# Fitting a minibinder to a DUF1330 domain-containing protein

A surface built from helices, strands and loops poses a mixed chemical problem: a binder must cover nonpolar side chains while leaving polar groups with either water or a new partner. Here that surface belonged to a bacterial DUF1330 domain-containing protein, and the binder was a 64-residue helical minibinder. All structures and binding effects below were computed, and would need experiments to confirm them.

Target sequence: MSGYICVNGTILDQDKMAEYAGKAGKVIADHGGAIVNRSPAEVLVGQSPHKMLVVIEFPDKQAARGFFDSAEYQALVPIREQALDAIFVLGGD

Starting binder: SYSEKDLKEVIKIMEEFIKEAKKPGISPKEKMKLYNEYSFKLFKYPLELANEAIKFLRKVKNEN

Co-folded model of the target and the binder:
Amino acid sequence: MSGYICVNGTILDQDKMAEYAGKAGKVIADHGGAIVNRSPAEVLVGQSPHKMLVVIEFPDKQAARGFFDSAEYQALVPIREQALDAIFVLGGD
Amino acid sequence: SYSEKDLKEVIKIMEEFIKEAKKPGISPKEKMKLYNEYSFKLFKYPLELANEAIKFLRKVKNEN
């Protein structure tokens, strides 16, 4: 089974994004997650202004949700909001 | 596109990851943590360059 967090987003501030990504990466790893794709995004149906897609894979959906809900990750939300405008979608099993 | 300076910085990040990931006795969990940390360092660089570097880091992470 695998859990996924899919991020379709736009970087708002490159320096803030670097700080956020470095800290978030450690928390992702602590929950067993890893980036499996980072690529340009194309909207096939629907609407999104965002041109970046990041896919993060976790051991299962519960691990992915546990990462997102964790105190360690939630402490990063203020800098995430300065760094990144994005839709986060949780998927998997 | 990306500059020569960006390319040199990304190559340095990749080389540092290889050195750390290939240390004797490194556990799979430690290697995964390194992979994520180094993958996230690449977010400051242009997407084209960062994506190729992430593919390389993933290959090294998966080596026995």

Every swap was made in the binder, and each variant was compared with the parent sequence, meaning the best design up to that point.

## 1. E37→K/F43→Q

Both swaps fell in helix 2 of the starting binder, which had no reliable placement and hence no assignable contacts. When we introduced E37→K/F43→Q, we saw looser predicted binding. The variant could not be placed either, leaving the decline unexplained, and was dropped.

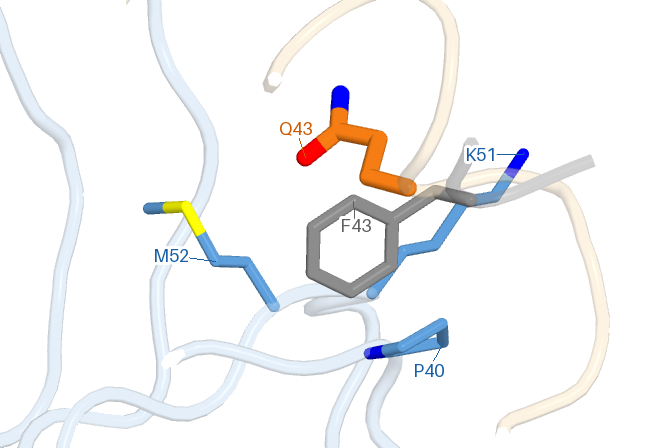
F43→Q near target P40, K51 and M52, with the old binder laid onto the new pose (old side chain gray, new orange, target residues blue). Each close-up shows one of several predicted models, with close polar atoms joined by dashes; the text follows the consensus of the predictions, so the two can differ.

## 2. L47→E/N51→Y

In helix 3 of the still unplaced binder, a leucine became acidic and an asparagine aromatic. The variant was predicted to leave the binder better able to bind the target, and became the parent sequence. E47 lay against target I11, and Y51 against target R38, S39 and P40. The broad ring plausibly suited that stretch of strand, though either swap could have helped.

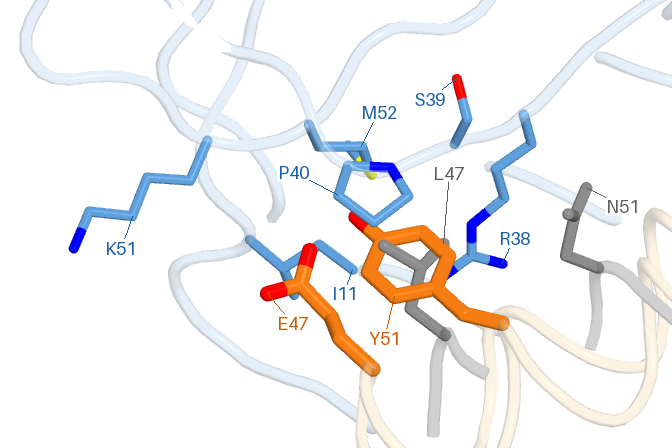
L47→E/N51→Y with target I11, R38, S39 and P40.

## 3. K41→H/Y51→D

K41 in helix 2 had no lasting target contact, whereas Y51 covered target R38 through P40. Carrying K41→H/Y51→D, the binder formed a weaker modelled interaction than the parent sequence, which was kept. No dependable pose remained, perhaps because a short carboxylate could not replace the ring's packing surface.

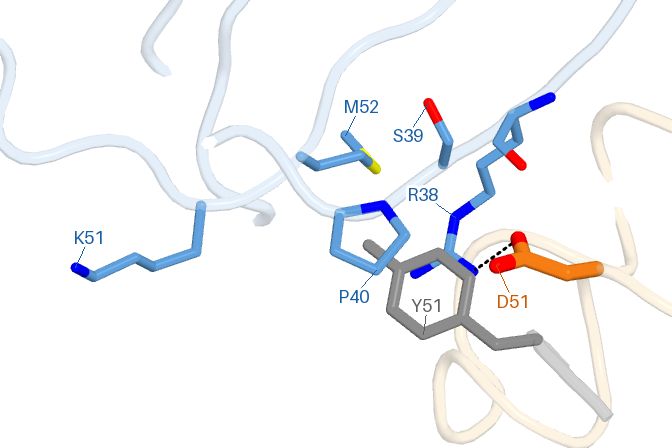
Y51→D beside target R38, S39 and P40.

## 4. K41→H/K44→F

Of these helix 2 lysines, only K44 rested on the target, at A18. Computed affinity following the swaps turned out far lower, and the pair was discarded. The binder lost its defined placement. A rigid ring may have fitted poorly where flexible lysine had met the target helix.

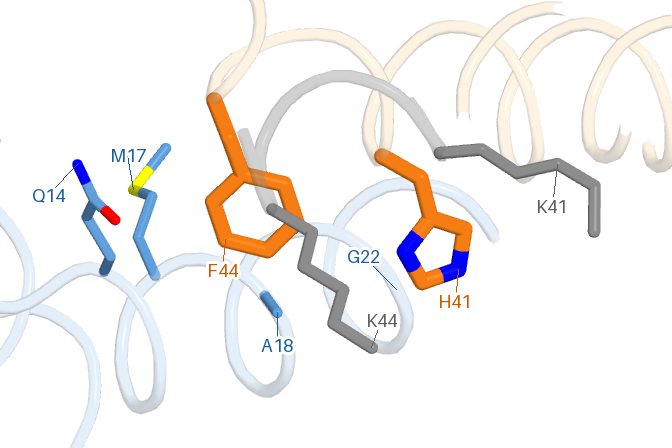
K41→H/K44→F with target Q14, M17, A18 and G22.

## 5. K41→H/I54→W

I54 in helix 3 packed against target R38, while K41 had no steady partner. As a variant of the parent sequence, K41→H/I54→W was a stronger predicted binder, and both swaps were carried forward.

W54 spanned target I35 through R38. Binder Y35 gained a hydrogen bond to the backbone of target I35, binder N36 switched from that backbone to target G33's, and binder F43 reached target V54. Since H41 made no steady contact, wider coverage of the strand by tryptophan seemed the likelier cause, although it was not tested alone.

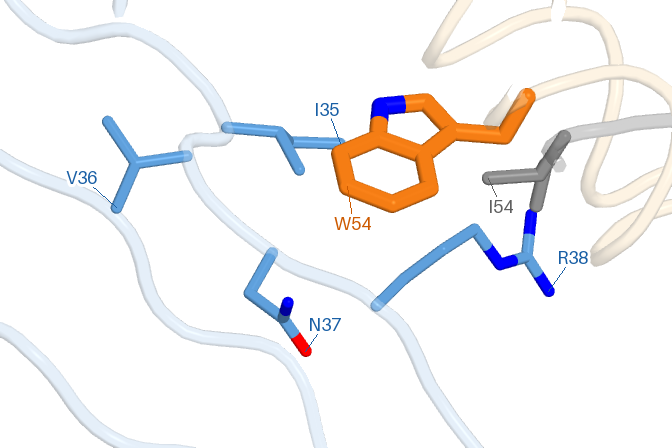
I54→W along target I35, V36, N37 and R38.

## 6. Y35→I/L42→Y

In helix 2, Y35 hydrogen-bonded to the backbone of target I35, and L42 grazed target R38. For predicted binding, Y35→I/L42→Y was strongly detrimental, so the parent sequence stood.

The new isoleucine made no steady contact. The backbone of Y42 bonded to target R38, and binder K44 gained packing with target Q14 and a salt bridge to target D15. However, binder F43 and Y45 lost their backbone bonds to target Q14, and binder Y51 left target R38. The losses apparently outweighed the gains.

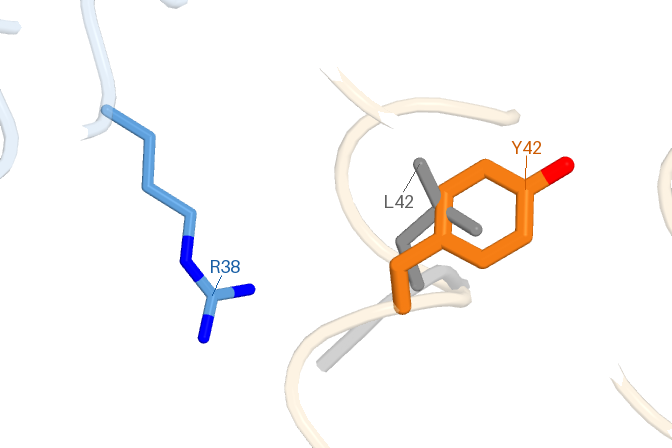
L42→Y beside target R38.

## 7. L42→R/Y51→I

L42 only brushed target R38, while Y51 lay across target R38, S39 and P40. On introducing L42→R/Y51→I, we saw much looser modelled binding and kept neither swap. No trustworthy pose emerged. Repulsion between arginines and loss of the flat ring were both possible causes.

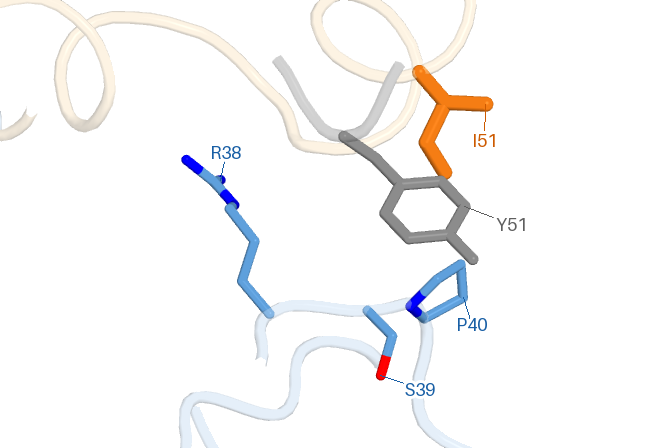
Y51→I near target R38, S39 and P40, with the variant laid onto the earlier pose.

## 8. F40→W/K44→V

F40 in helix 2 sat against target A21, G25, I28 and I35, and K44 against target A18. This variant was expected to leave the binder less able to bind, and was set aside.

W40 kept those partners and added target I56, while V44 kept target A18 and added a backbone bond to target Q14. Yet binder N36 and Y45 lost their hydrogen bonds to the target, and binder F43 left target I35. The larger ring may have nudged its neighbours out of position.

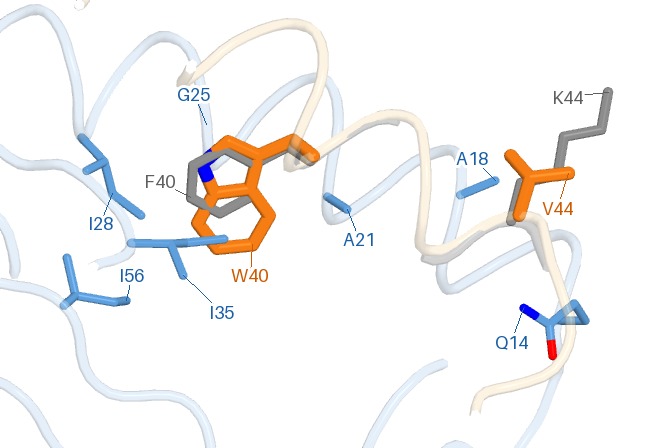
F40→W/K44→V with target Q14, A18, A21, G25, I28, I35 and I56.

## 9. S39→W/A50→Q

Binder S39 in helix 2 skimmed target I35 and R38, and A50 in helix 3 skimmed the same arginine. With both swaps, the binder formed a far weaker computed interaction than the parent sequence, which stayed. The binder could no longer be placed reliably, suggesting too little room for bulk at one or both positions.

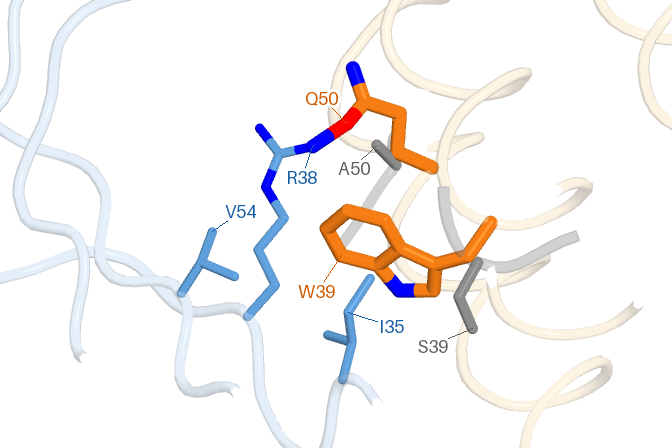
S39→W/A50→Q near target I35, R38 and V54.

## 10. N36→F/W54→L

N36 in helix 2 bonded to the backbone of target G33 and touched target A34, while W54 covered target I35 through R38. Predicted affinity after N36→F/W54→L turned out much lower, and the variant was dropped.

F36 packed against target A34 and I35 without the hydrogen bond, and L54 reached only target R38. Binder Y35 also lost its bond, and binder F40 and F43 lost target I28 and V54, respectively. A poorer hold on the strand probably loosened the adjoining packing.

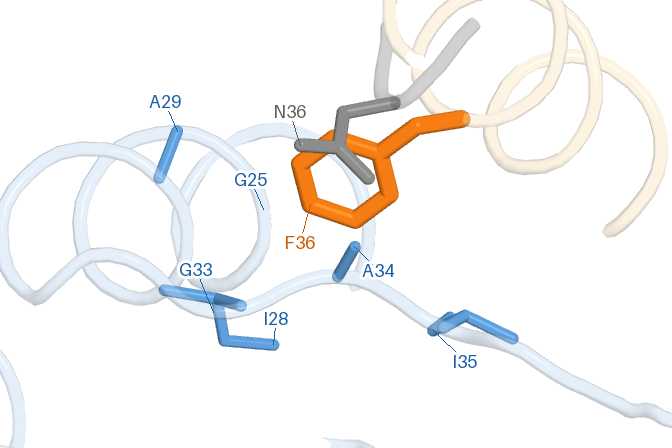
N36→F with target G33, A34 and I35.

## 11. M32→K/W54→Y

M32 in helix 2 scarcely reached target A34, and W54 lay along target I35 through R38. Relative to the parent sequence, M32→K/W54→Y was a far stronger predicted binder, and took its place.

K32 hydrogen-bonded to the backbone of target G32, in a loop. Y54 packed against target I35, N37 and R38 and bonded to the backbones of target V36 and N37, although binder E47 lost contact with target M52. Satisfying exposed backbone groups plausibly drove the gain, but the swaps' shares could not be separated.

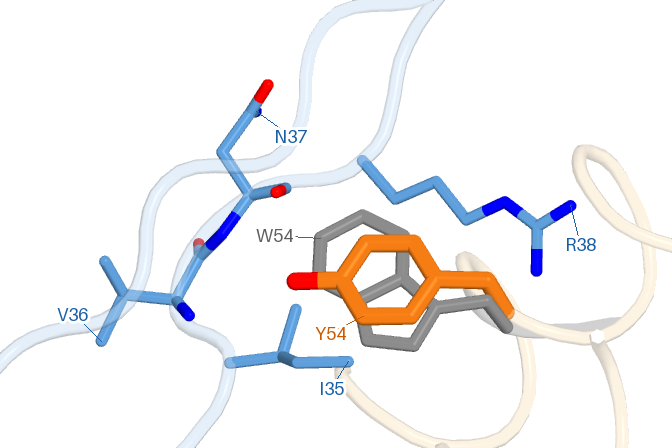
W54→Y along target I35, V36, N37 and R38.

## 12. Y51→D/Y54→I

Together, these helix 3 tyrosines engaged the target from I35 to P40. Y51→D/Y54→I was severely detrimental to modelled binding and was not retained. The complex had no clear arrangement, consistent with removing both aromatic surfaces and the hydrogen-bonding hydroxyl of Y54.

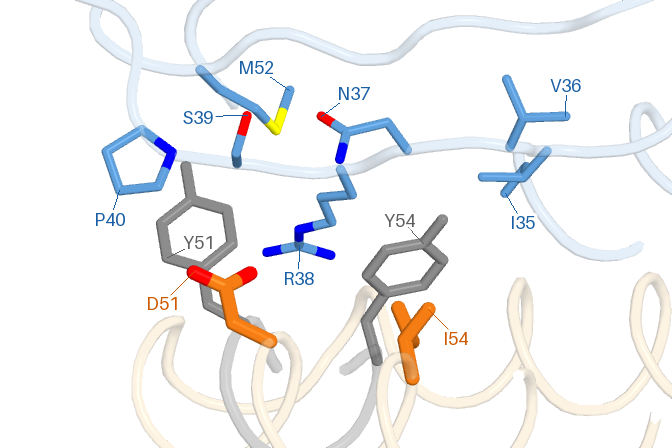
Y51→D/Y54→I with target I35 through P40 and M52.

## 13. F43→A/Y51→D

F43 in helix 2 contacted target M17, A21, I35, R38 and V54, and its backbone bonded to target Q14. Y51 covered target R38 through P40. Introducing both swaps gave far looser predicted binding, so the parent sequence remained. No credible pose survived. Alanine probably left a hydrophobic hollow unfilled, although the accompanying tyrosine loss obscured its cost.

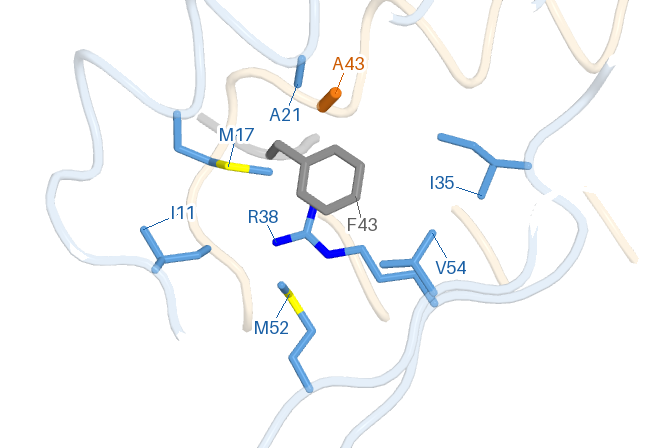
F43→A among target M17, A21, I35, R38 and V54.

## 14. A50→T/Y51→Q

A50 made glancing contact with target R38, next to where Y51 packed along the strand. The variant was predicted to leave the binder much less able to bind, and was discarded. Its placement was uncertain. Neutral glutamine may have been another poor substitute for a ring, or branched threonine may have crowded the interface.

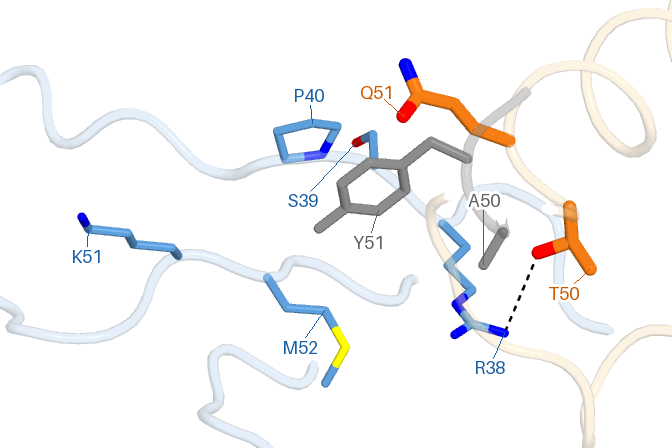
A50→T/Y51→Q beside target R38, S39 and P40.

## 15. I11→L/K44→F

Binder I11 in helix 1 had no persistent target contact, and K44 leaned on target A18. Carrying I11→L/K44→F, the binder formed a much weaker computed interaction than the parent sequence, which was retained. Again no reliable pose formed. Its recurrence from variant 4 made F44 the likelier cause, though an effect of leucine on the binder's fold remained possible.

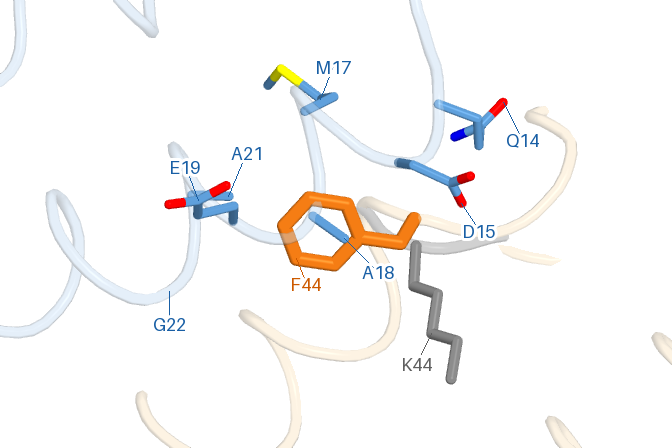
K44→F near target Q14, M17, A18 and A21, with the variant laid onto the earlier pose.

## 16. K44→F/Y51→D

K44 met the target helix at A18, and Y51 met the target strand at R38 through P40. Modelled affinity following these swaps turned out far lower, and neither was kept.

The binder shifted. F44 packed against target M17, A21, M52 and V54, with a backbone bond to target Q14, while D51 had no steady partner. Binder K33 reached target A29, and binder K5 paired with target D15, but binder E9 came near that same negative charge. Binder Y35, N36 and F43 lost their hydrogen bonds to the target. F44 may have competed for the patch used by F43, favoring a poorer alignment.

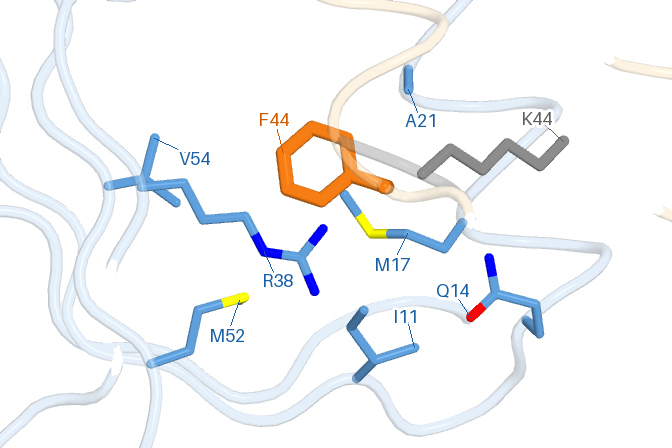
K44→F with target Q14, M17, A21, M52 and V54, with the old binder laid onto the new pose.

## What the predictions favored

Variant 11 was the best overall, with far better predicted binding than the start and a confidently modelled interface. It carried M32→K/K41→H/L47→E/N51→Y/I54→Y.

Final binder: SYSEKDLKEVIKIMEEFIKEAKKPGISPKEKKKLYNEYSFHLFKYPEELAYEAYKFLRKVKNEN

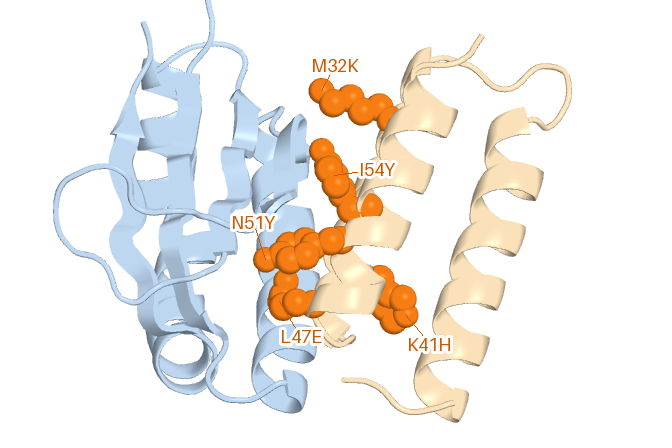
The final complex, with the target pale blue, the binder pale orange and side chains that differ from the start as orange spheres.

Because swaps came in pairs, individual preferences remained inferences. The predictions favored phenylalanines at binder positions 40 and 43, covering the nonpolar surface between the target's helices and strands, and tyrosines at 51 and 54 along target I35 through P40. At 54, a ring that could also bond to backbone appeared best.

Around this core, they favored polar side chains able to reach the target's main chain: binder K32, N36 and Y35 bonded to target G32, G33 and I35, respectively. Binder E47 formed a salt bridge with target R38, binder K44 rested on target A18, and the backbones of binder F43 and Y45 held target Q14.

The binder changes to avoid were removing the rings at 35, 43, 51 or 54, adding bulk at 39, 40, 42 or 50, and placing hydrophobic residues at 36 or 44. Extra local contacts did not improve predicted binding when the wider hydrogen-bond network was eroded.